A tryptophan sits in a loop at this site on the DUF5069 domain-containing protein from Thermoleophilia, with hydrophobic and charged side chains for company.

The target: MSGFRPMDAELEGYSWLPRMIDKSRAARAGTLNDLVHPCPIDGLCLERLGLDVEEFGDVVAANPDDASVLAALRARGIASAQEAWFDAEEIERGLRGGRAGVADPAGAEEGPRAGRVSP

The starting binder: SREEERELRRLQREMERLIRRARELAAENGVPLDEDALKDLEREFEDAVRYRDRRGARRIILFMRRLVTRIRRRRRR

That tryptophan is W16. Binder helix 2 lays E44 against it and pairs E44 with the target's R19 and K23, while helix 3 rests F63 on the target's I41, A88 and I91. All structures and outcomes here are computed by a model, not measured in an assay. Each round mutates the parent, the best design so far.

## Round 1

Within the binder, G to D at position 30, P to E at 32, D to I at 40 and Y to S at 51 decrease predicted affinity. No reliable pose emerges. In the parent, D40 lies against the target's V36, C39 and P40, and Y51 against its M1 and S2. Disturbing either could hurt, as could replacing a loop's glycine and proline. The parent stays.

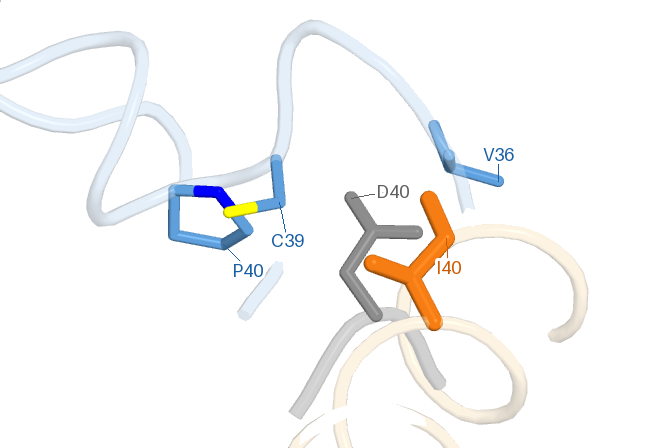
D to I at position 40 beside target V36, C39 and P40, with the old side chain gray, the new one orange and target residues blue. Each close-up shows one of several predicted models, with close polar atoms joined by dashes; the text goes by what most predictions agree on, which may be fewer bonds.

## Round 2

For E to R at position 28, predicted affinity improves over the parent. Neither side chain holds a contact with the target from this spot on helix 1. The pose shifts and binder F63 leaves target A88, but the contacts do not explain the gain. This becomes the parent.

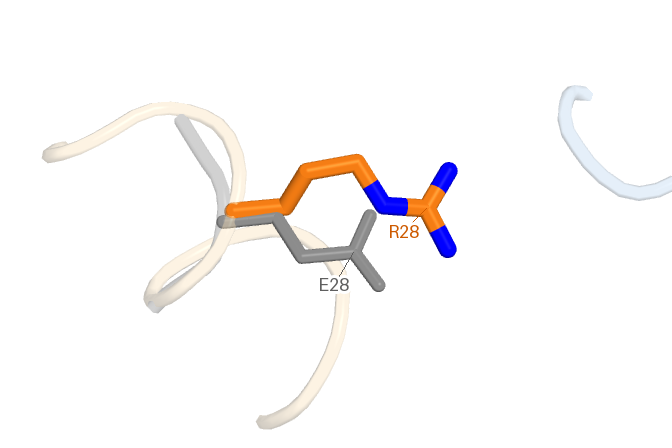
E to R at position 28, with no target residue close enough to draw.

## Round 3

With N to R at position 29, the binder is expected to track the parent closely. This helix 1 position stays clear of the target before and after, although the pose moves. The mutation is not kept.

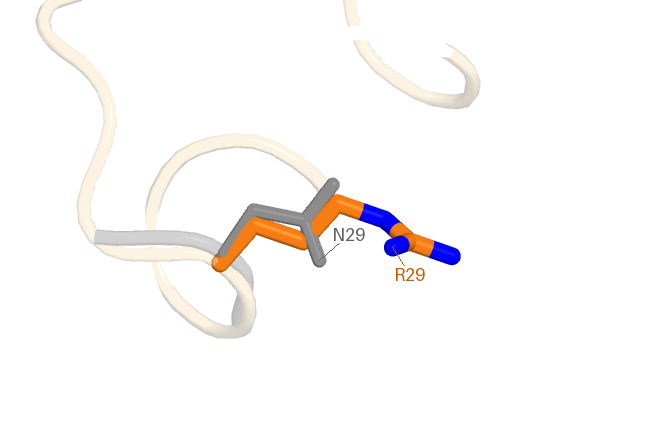
N to R at position 29, with no target residue in range.

## Round 4

R to K at position 17, L to Y at 25 and D to K at 40 sharply decrease predicted affinity. The model cannot place this variant with confidence. Only position 40 was in contact, and a long lysine may fit poorly against target V36, C39 and P40, though tyrosine could also disturb helix 1. The parent stands.

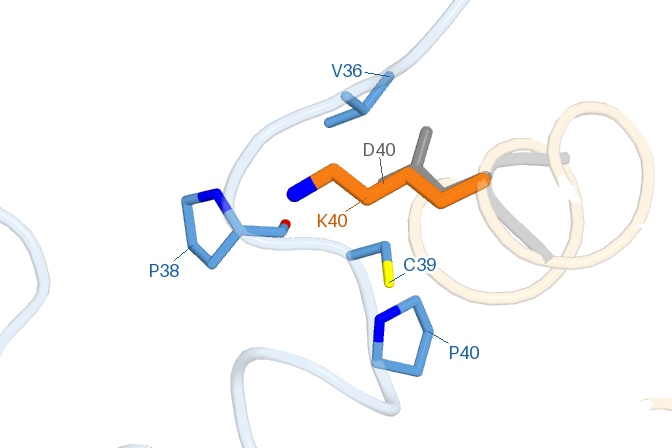
D to K at position 40, with target V36, P38, C39 and P40.

## Round 5

With D to E at position 40, D to V at 53, R to K at 55 and R to L at 59, predicted affinity falls far below the parent's. The pose is uncertain. In the parent, R55 forms a salt bridge with target D8, and R59 hydrogen-bonds to the target's M7 backbone while lying on W16 and A88. Too much changes to blame one mutation, and none is kept.

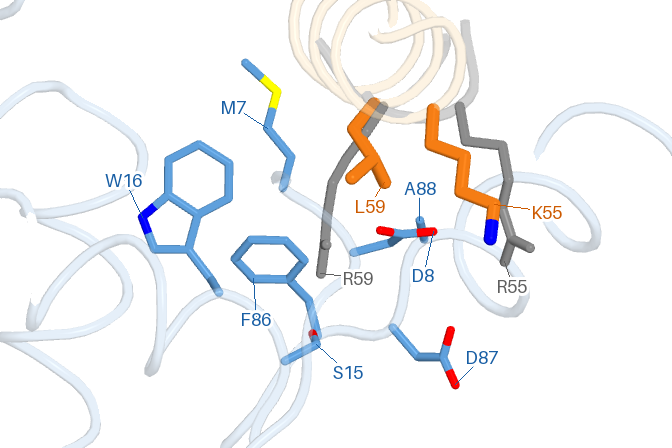
R to L at position 59 and R to K at 55, with target M7, D8, W16 and their neighbors.

## Round 6

Carrying D to M at position 40, D to K at 53, R to M at 59 and R to N at 73, the binder is expected to underperform the parent badly. Again there is no dependable pose. Methionine cannot supply the hydrogen bond from R59 to target M7, and position 40 again grows larger, but neither effect is isolated. The parent is unchanged.

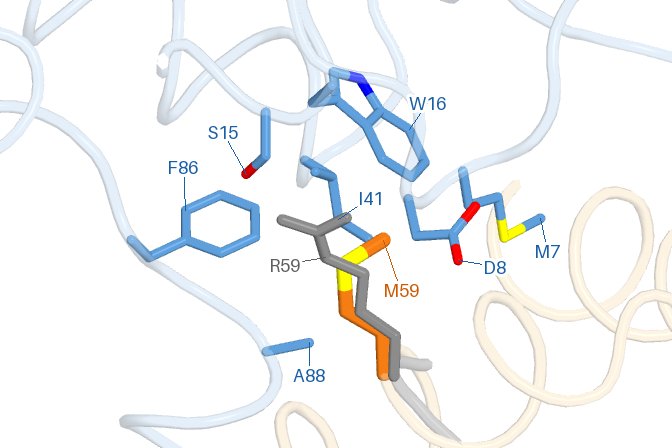
R to M at position 59, with target M7, W16, I41, F86 and nearby residues.

## Round 7

N to R at position 29, T to E at 69 and R to A at 74 leave predicted affinity essentially unaltered. The pose shifts, but none of these positions engages the target steadily in either design, which fits the result. The set is not adopted.

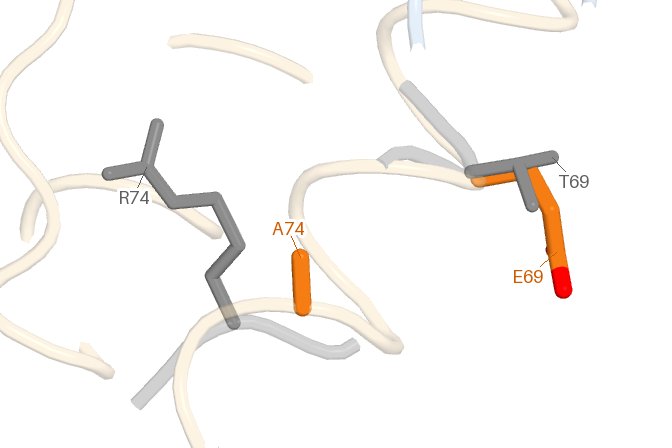
R to A at position 74 and T to E at 69, with no target residue near enough to show.

## Round 8

For R to Y at position 55, R to D at 72, and R to N at both 73 and 74, predicted affinity is greatly diminished. No convincing pose forms. Tyrosine cannot replace the salt bridge from R55 to target D8, and the binder's C-terminal end, which only grazed target D104, loses much of its positive charge. Either might matter. The parent stays.

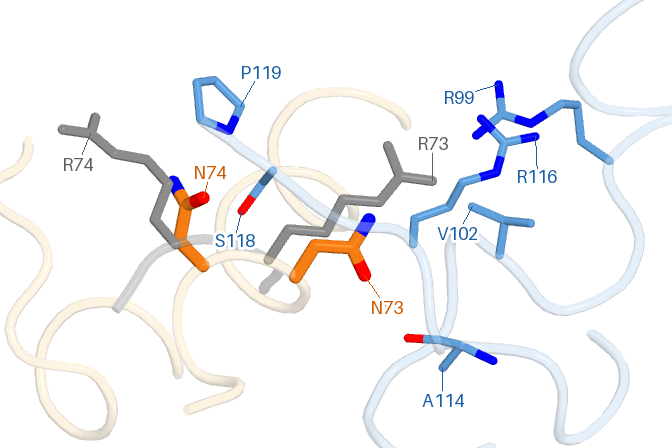
R to N at positions 73 and 74, with target R99, V102, R116 and their neighbors.

## Round 9

With R to M at position 21, R to Y at 65, T to W at 69 and R to L at 73, the binder is predicted to fall far behind the parent. Its placement is uncertain, and since none of these positions had a steady target contact, lost contacts offer no explanation. The variant is dropped.

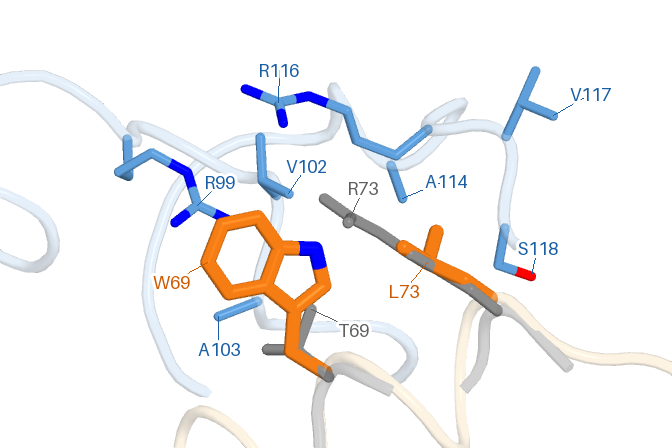
R to L at position 73 and T to W at 69, with target R99, V102, R116 and nearby residues.

## Round 10

Within the binder, A to L at position 37 greatly decreases predicted affinity. This mutation alone leaves the model without a trustworthy pose. The alanine, on helix 2, just brushes target P40, so I infer there is little room for a leucine. Alanine stays.

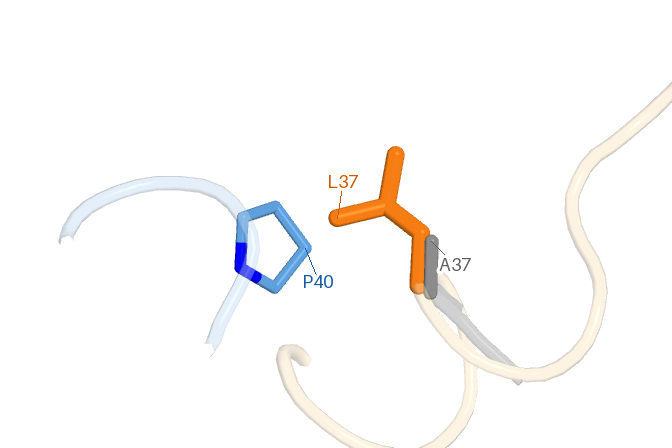
A to L at position 37, beside target P40.

## Round 11

For R to F at position 17, D to N at 53 and R to L at 73, predicted affinity drops steeply. The pose is unresolved. Only D53 reached the target, lightly touching P6 and M7, so the contacts say little about why. The parent holds.

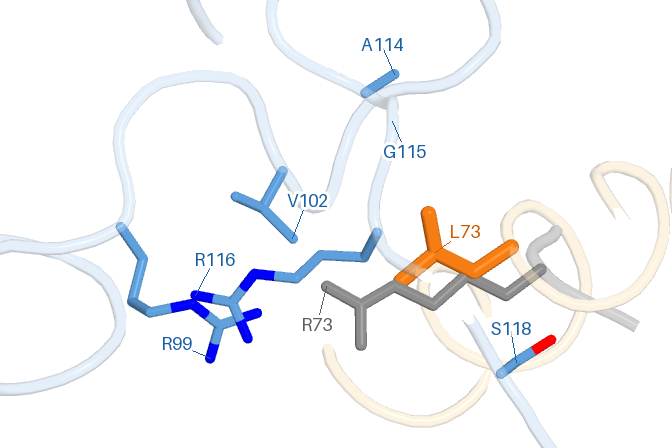
R to L at position 73, with target R99, V102, R116 and surrounding residues.

## Round 12

With D to E at position 53, R to L at 59 and R to A at 74, the binder is expected to outbind the parent by a wide margin. In a shifted pose, the longer E53 settles on target P6. Binder L59 gives up the hydrogen bond to target M7 but packs against W16 and I91, and binder R58 reaches target L95.

Leucine plausibly suits this hydrophobic patch better than a charged arginine. Yet it also appeared in the losing set of round 5, so its value may depend on its company. All three mutations enter the parent.

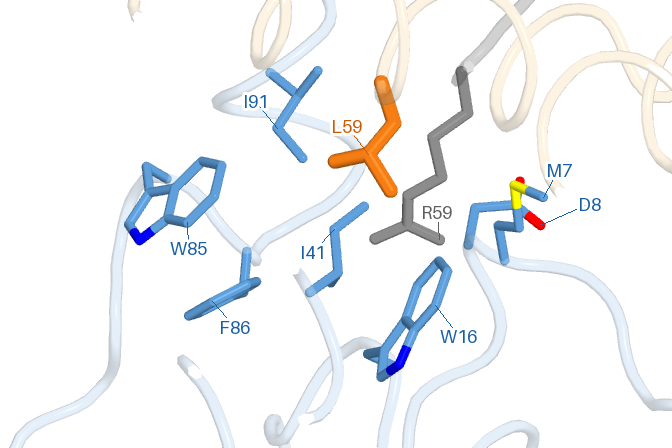
R to L at position 59, with target W16, I41, F86, I91 and their neighbors.

## Round 13

N to R at position 29, D to A at 40, L to A at 62 and R to H at 73 increase predicted affinity. Binder A40 keeps target V36 and C39 while releasing P40, and position 62 trades target I91 for L95. As the pose shifts, binder R43 adds packing on target D34 and L59 on A88, while R58 leaves L95. Positions 29 and 73 make no steady contact.

The smaller side chains may let the helices seat better, and alanine removes a charge from a largely nonpolar spot, though no mutation is tested alone. This is the new parent.

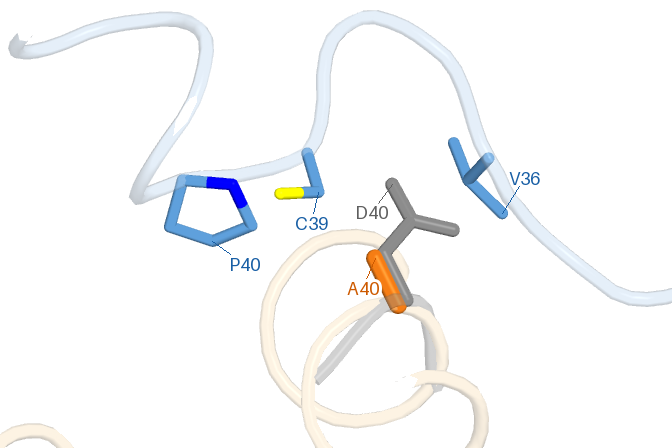
D to A at position 40, with target V36, C39 and P40.

## Round 14

For R to M at position 43, E to P at 44, A to N at 48 and R to L at 70, predicted affinity is far below the parent's. The model finds no secure pose. Proline is my main suspect, since it tends to break a helix and cannot make the salt bridges from E44 to target R19 and K23. The mutations also disturb R43 on target D34 and A48 on target M7. None is kept.

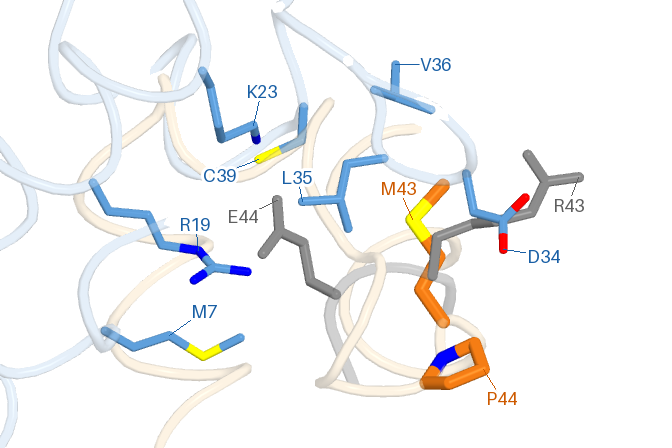
E to P at position 44 and R to M at 43, with target R19, K23, D34 and nearby residues.

## Round 15

With T to E at position 69, the binder should track the parent closely in predicted affinity. Neither residue engages the target steadily. Binder R43 loses its hydrogen bond to the target's D34 backbone and L59 leaves target A88, suggesting that both contacts are dispensable. Threonine stays.

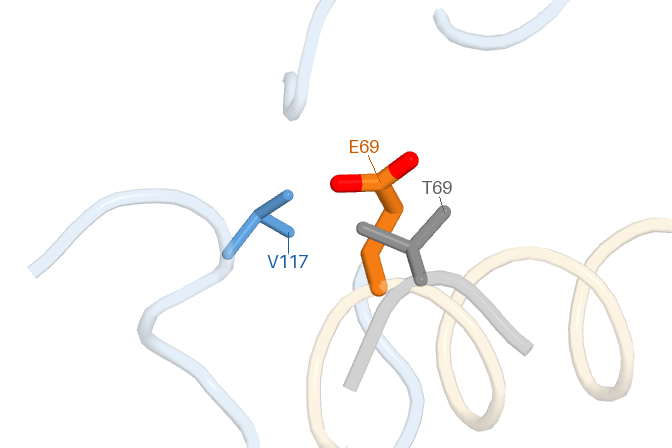
T to E at position 69, with target V117.

## Round 16

A to R at position 27, R to A at 43, Y to G at 51 and I to V at 60 increase predicted affinity. Binder A43 retains target L35 but not D34, G51 gives up the target's M1 and S2, V60 still rests on M7, and R27 stays clear.

The pose shifts, bringing binder L59 onto target D87 and A62 onto A88 and E92, while salt bridges from binder R55 to target E89 and from R58 to E92 disappear. Trimming side chains may let helix 3 pack more closely, but the credit is shared. All four are carried forward.

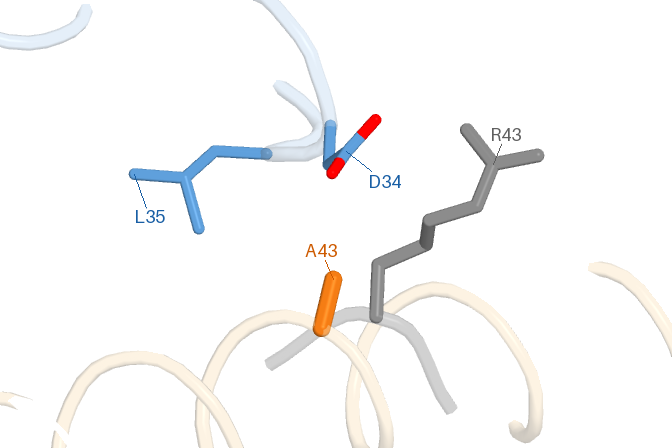
R to A at position 43, with target D34 and L35.

## Round 17

For E to D at position 44, predicted affinity stays about level with the parent's. The shorter acid keeps target K23 and C39 but loses R19, M7 and W16. A new salt bridge from binder R50 to target D34 may compensate. The parent keeps its glutamate.

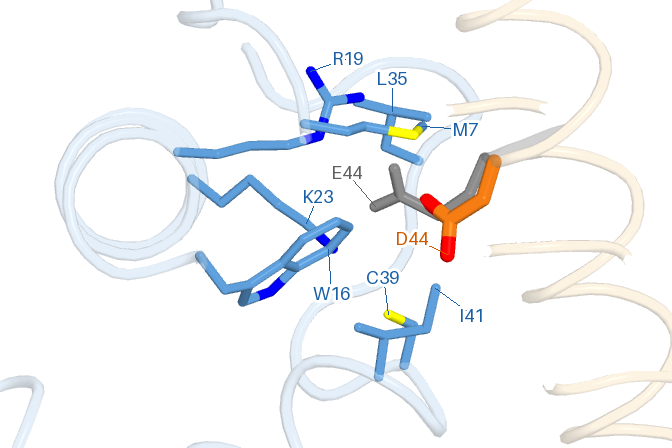
E to D at position 44, with target M7, W16, R19, K23 and their neighbors.

## Round 18

With E to L at position 44, E to Q at 53, R to L at 65 and R to H at 66, the binder is expected to underperform the parent severely. It adopts a different pose. Binder L44 still touches target M7 and W16 but cannot pair with R19 or K23, and Q53 lets go of P6 and M7. Position 65 exchanges a salt bridge with target E92 for packing on V102, and 66 moves from target L95 to L44 and R48. Losing the charged anchors probably lets the binder stray. The parent stands.

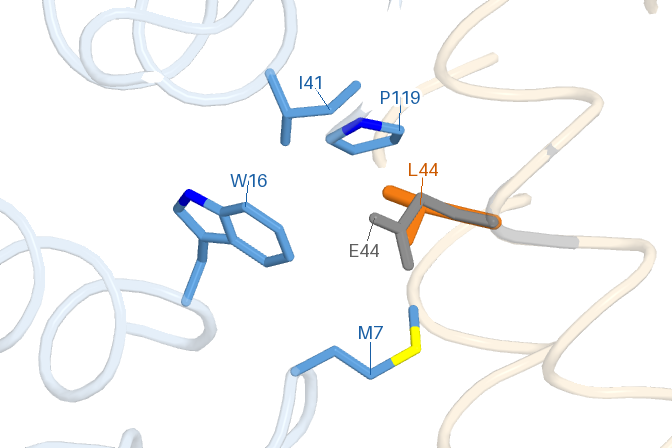
E to L at position 44, with target M7, W16, I41 and P119.

## Round 19

A to G at position 40, L to A at 41, E to K at 53 and F to L at 63 greatly decrease predicted affinity. In a shifted pose, binder G40 only skims the target, A41 loses target I41, and L63 no longer reaches target L44 or F86. Binder K53 pairs with target D8, but R55 loses that partner. Thinner hydrophobic packing is a likely cause, and the variant is rejected.

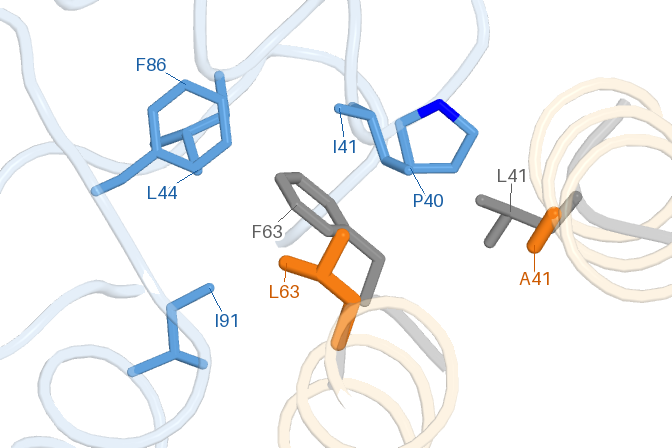
F to L at position 63 and L to A at 41, with target P40, I41, L44, F86 and I91.

## What the target wants

The best design comes from round 16 and includes the mutations of rounds 2, 12 and 13. It is predicted to bind far better than the start, with a confidently modelled interface.

Its sequence: SREEERELRRLQREMERLIRRARELARRRGVPLDEDALKALEAEFEDAVRGRERRGARLVIAFMRRLVTRIRHARRR

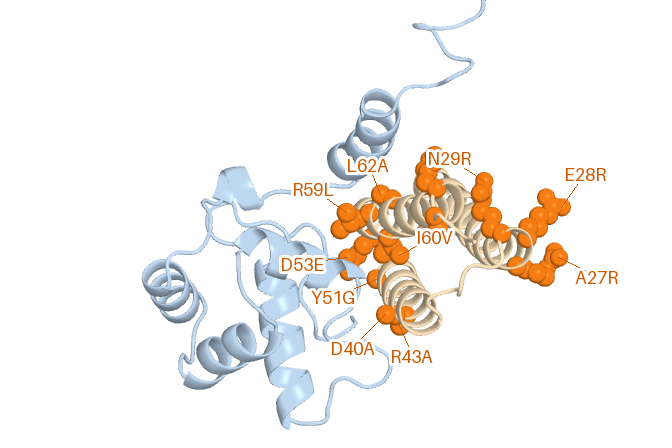
The whole final complex, with the target pale blue, the binder pale orange and side chains that differ from the start as orange spheres.

The predictions favor a hydrophobic center, with binder L41, L59 and F63 covering the target's W16, P40, I41, L44, F86 and I91. Around it they favor small side chains: alanine at binder positions 37, 40, 43 and 62, and A48 and V60 against target M7. Most of these preferences come from grouped mutations, and only position 37 is tested alone.

Charged residues complete the interface. Binder position 44 appears to need an acid, glutamate or aspartate, facing target K23. Binder D47 pairs with target R19, R55 with D8 and R65 with E92, while E53 lies on target P6 and hydrogen-bonds to the M7 backbone.

The predictions argue against bulk at binder position 37 and, less directly, against larger residues at 40, proline or leucine at 44, and shrinking 41 and 63 together. Positions away from the interface also deserve care, since mutations there can move the prediction in either direction.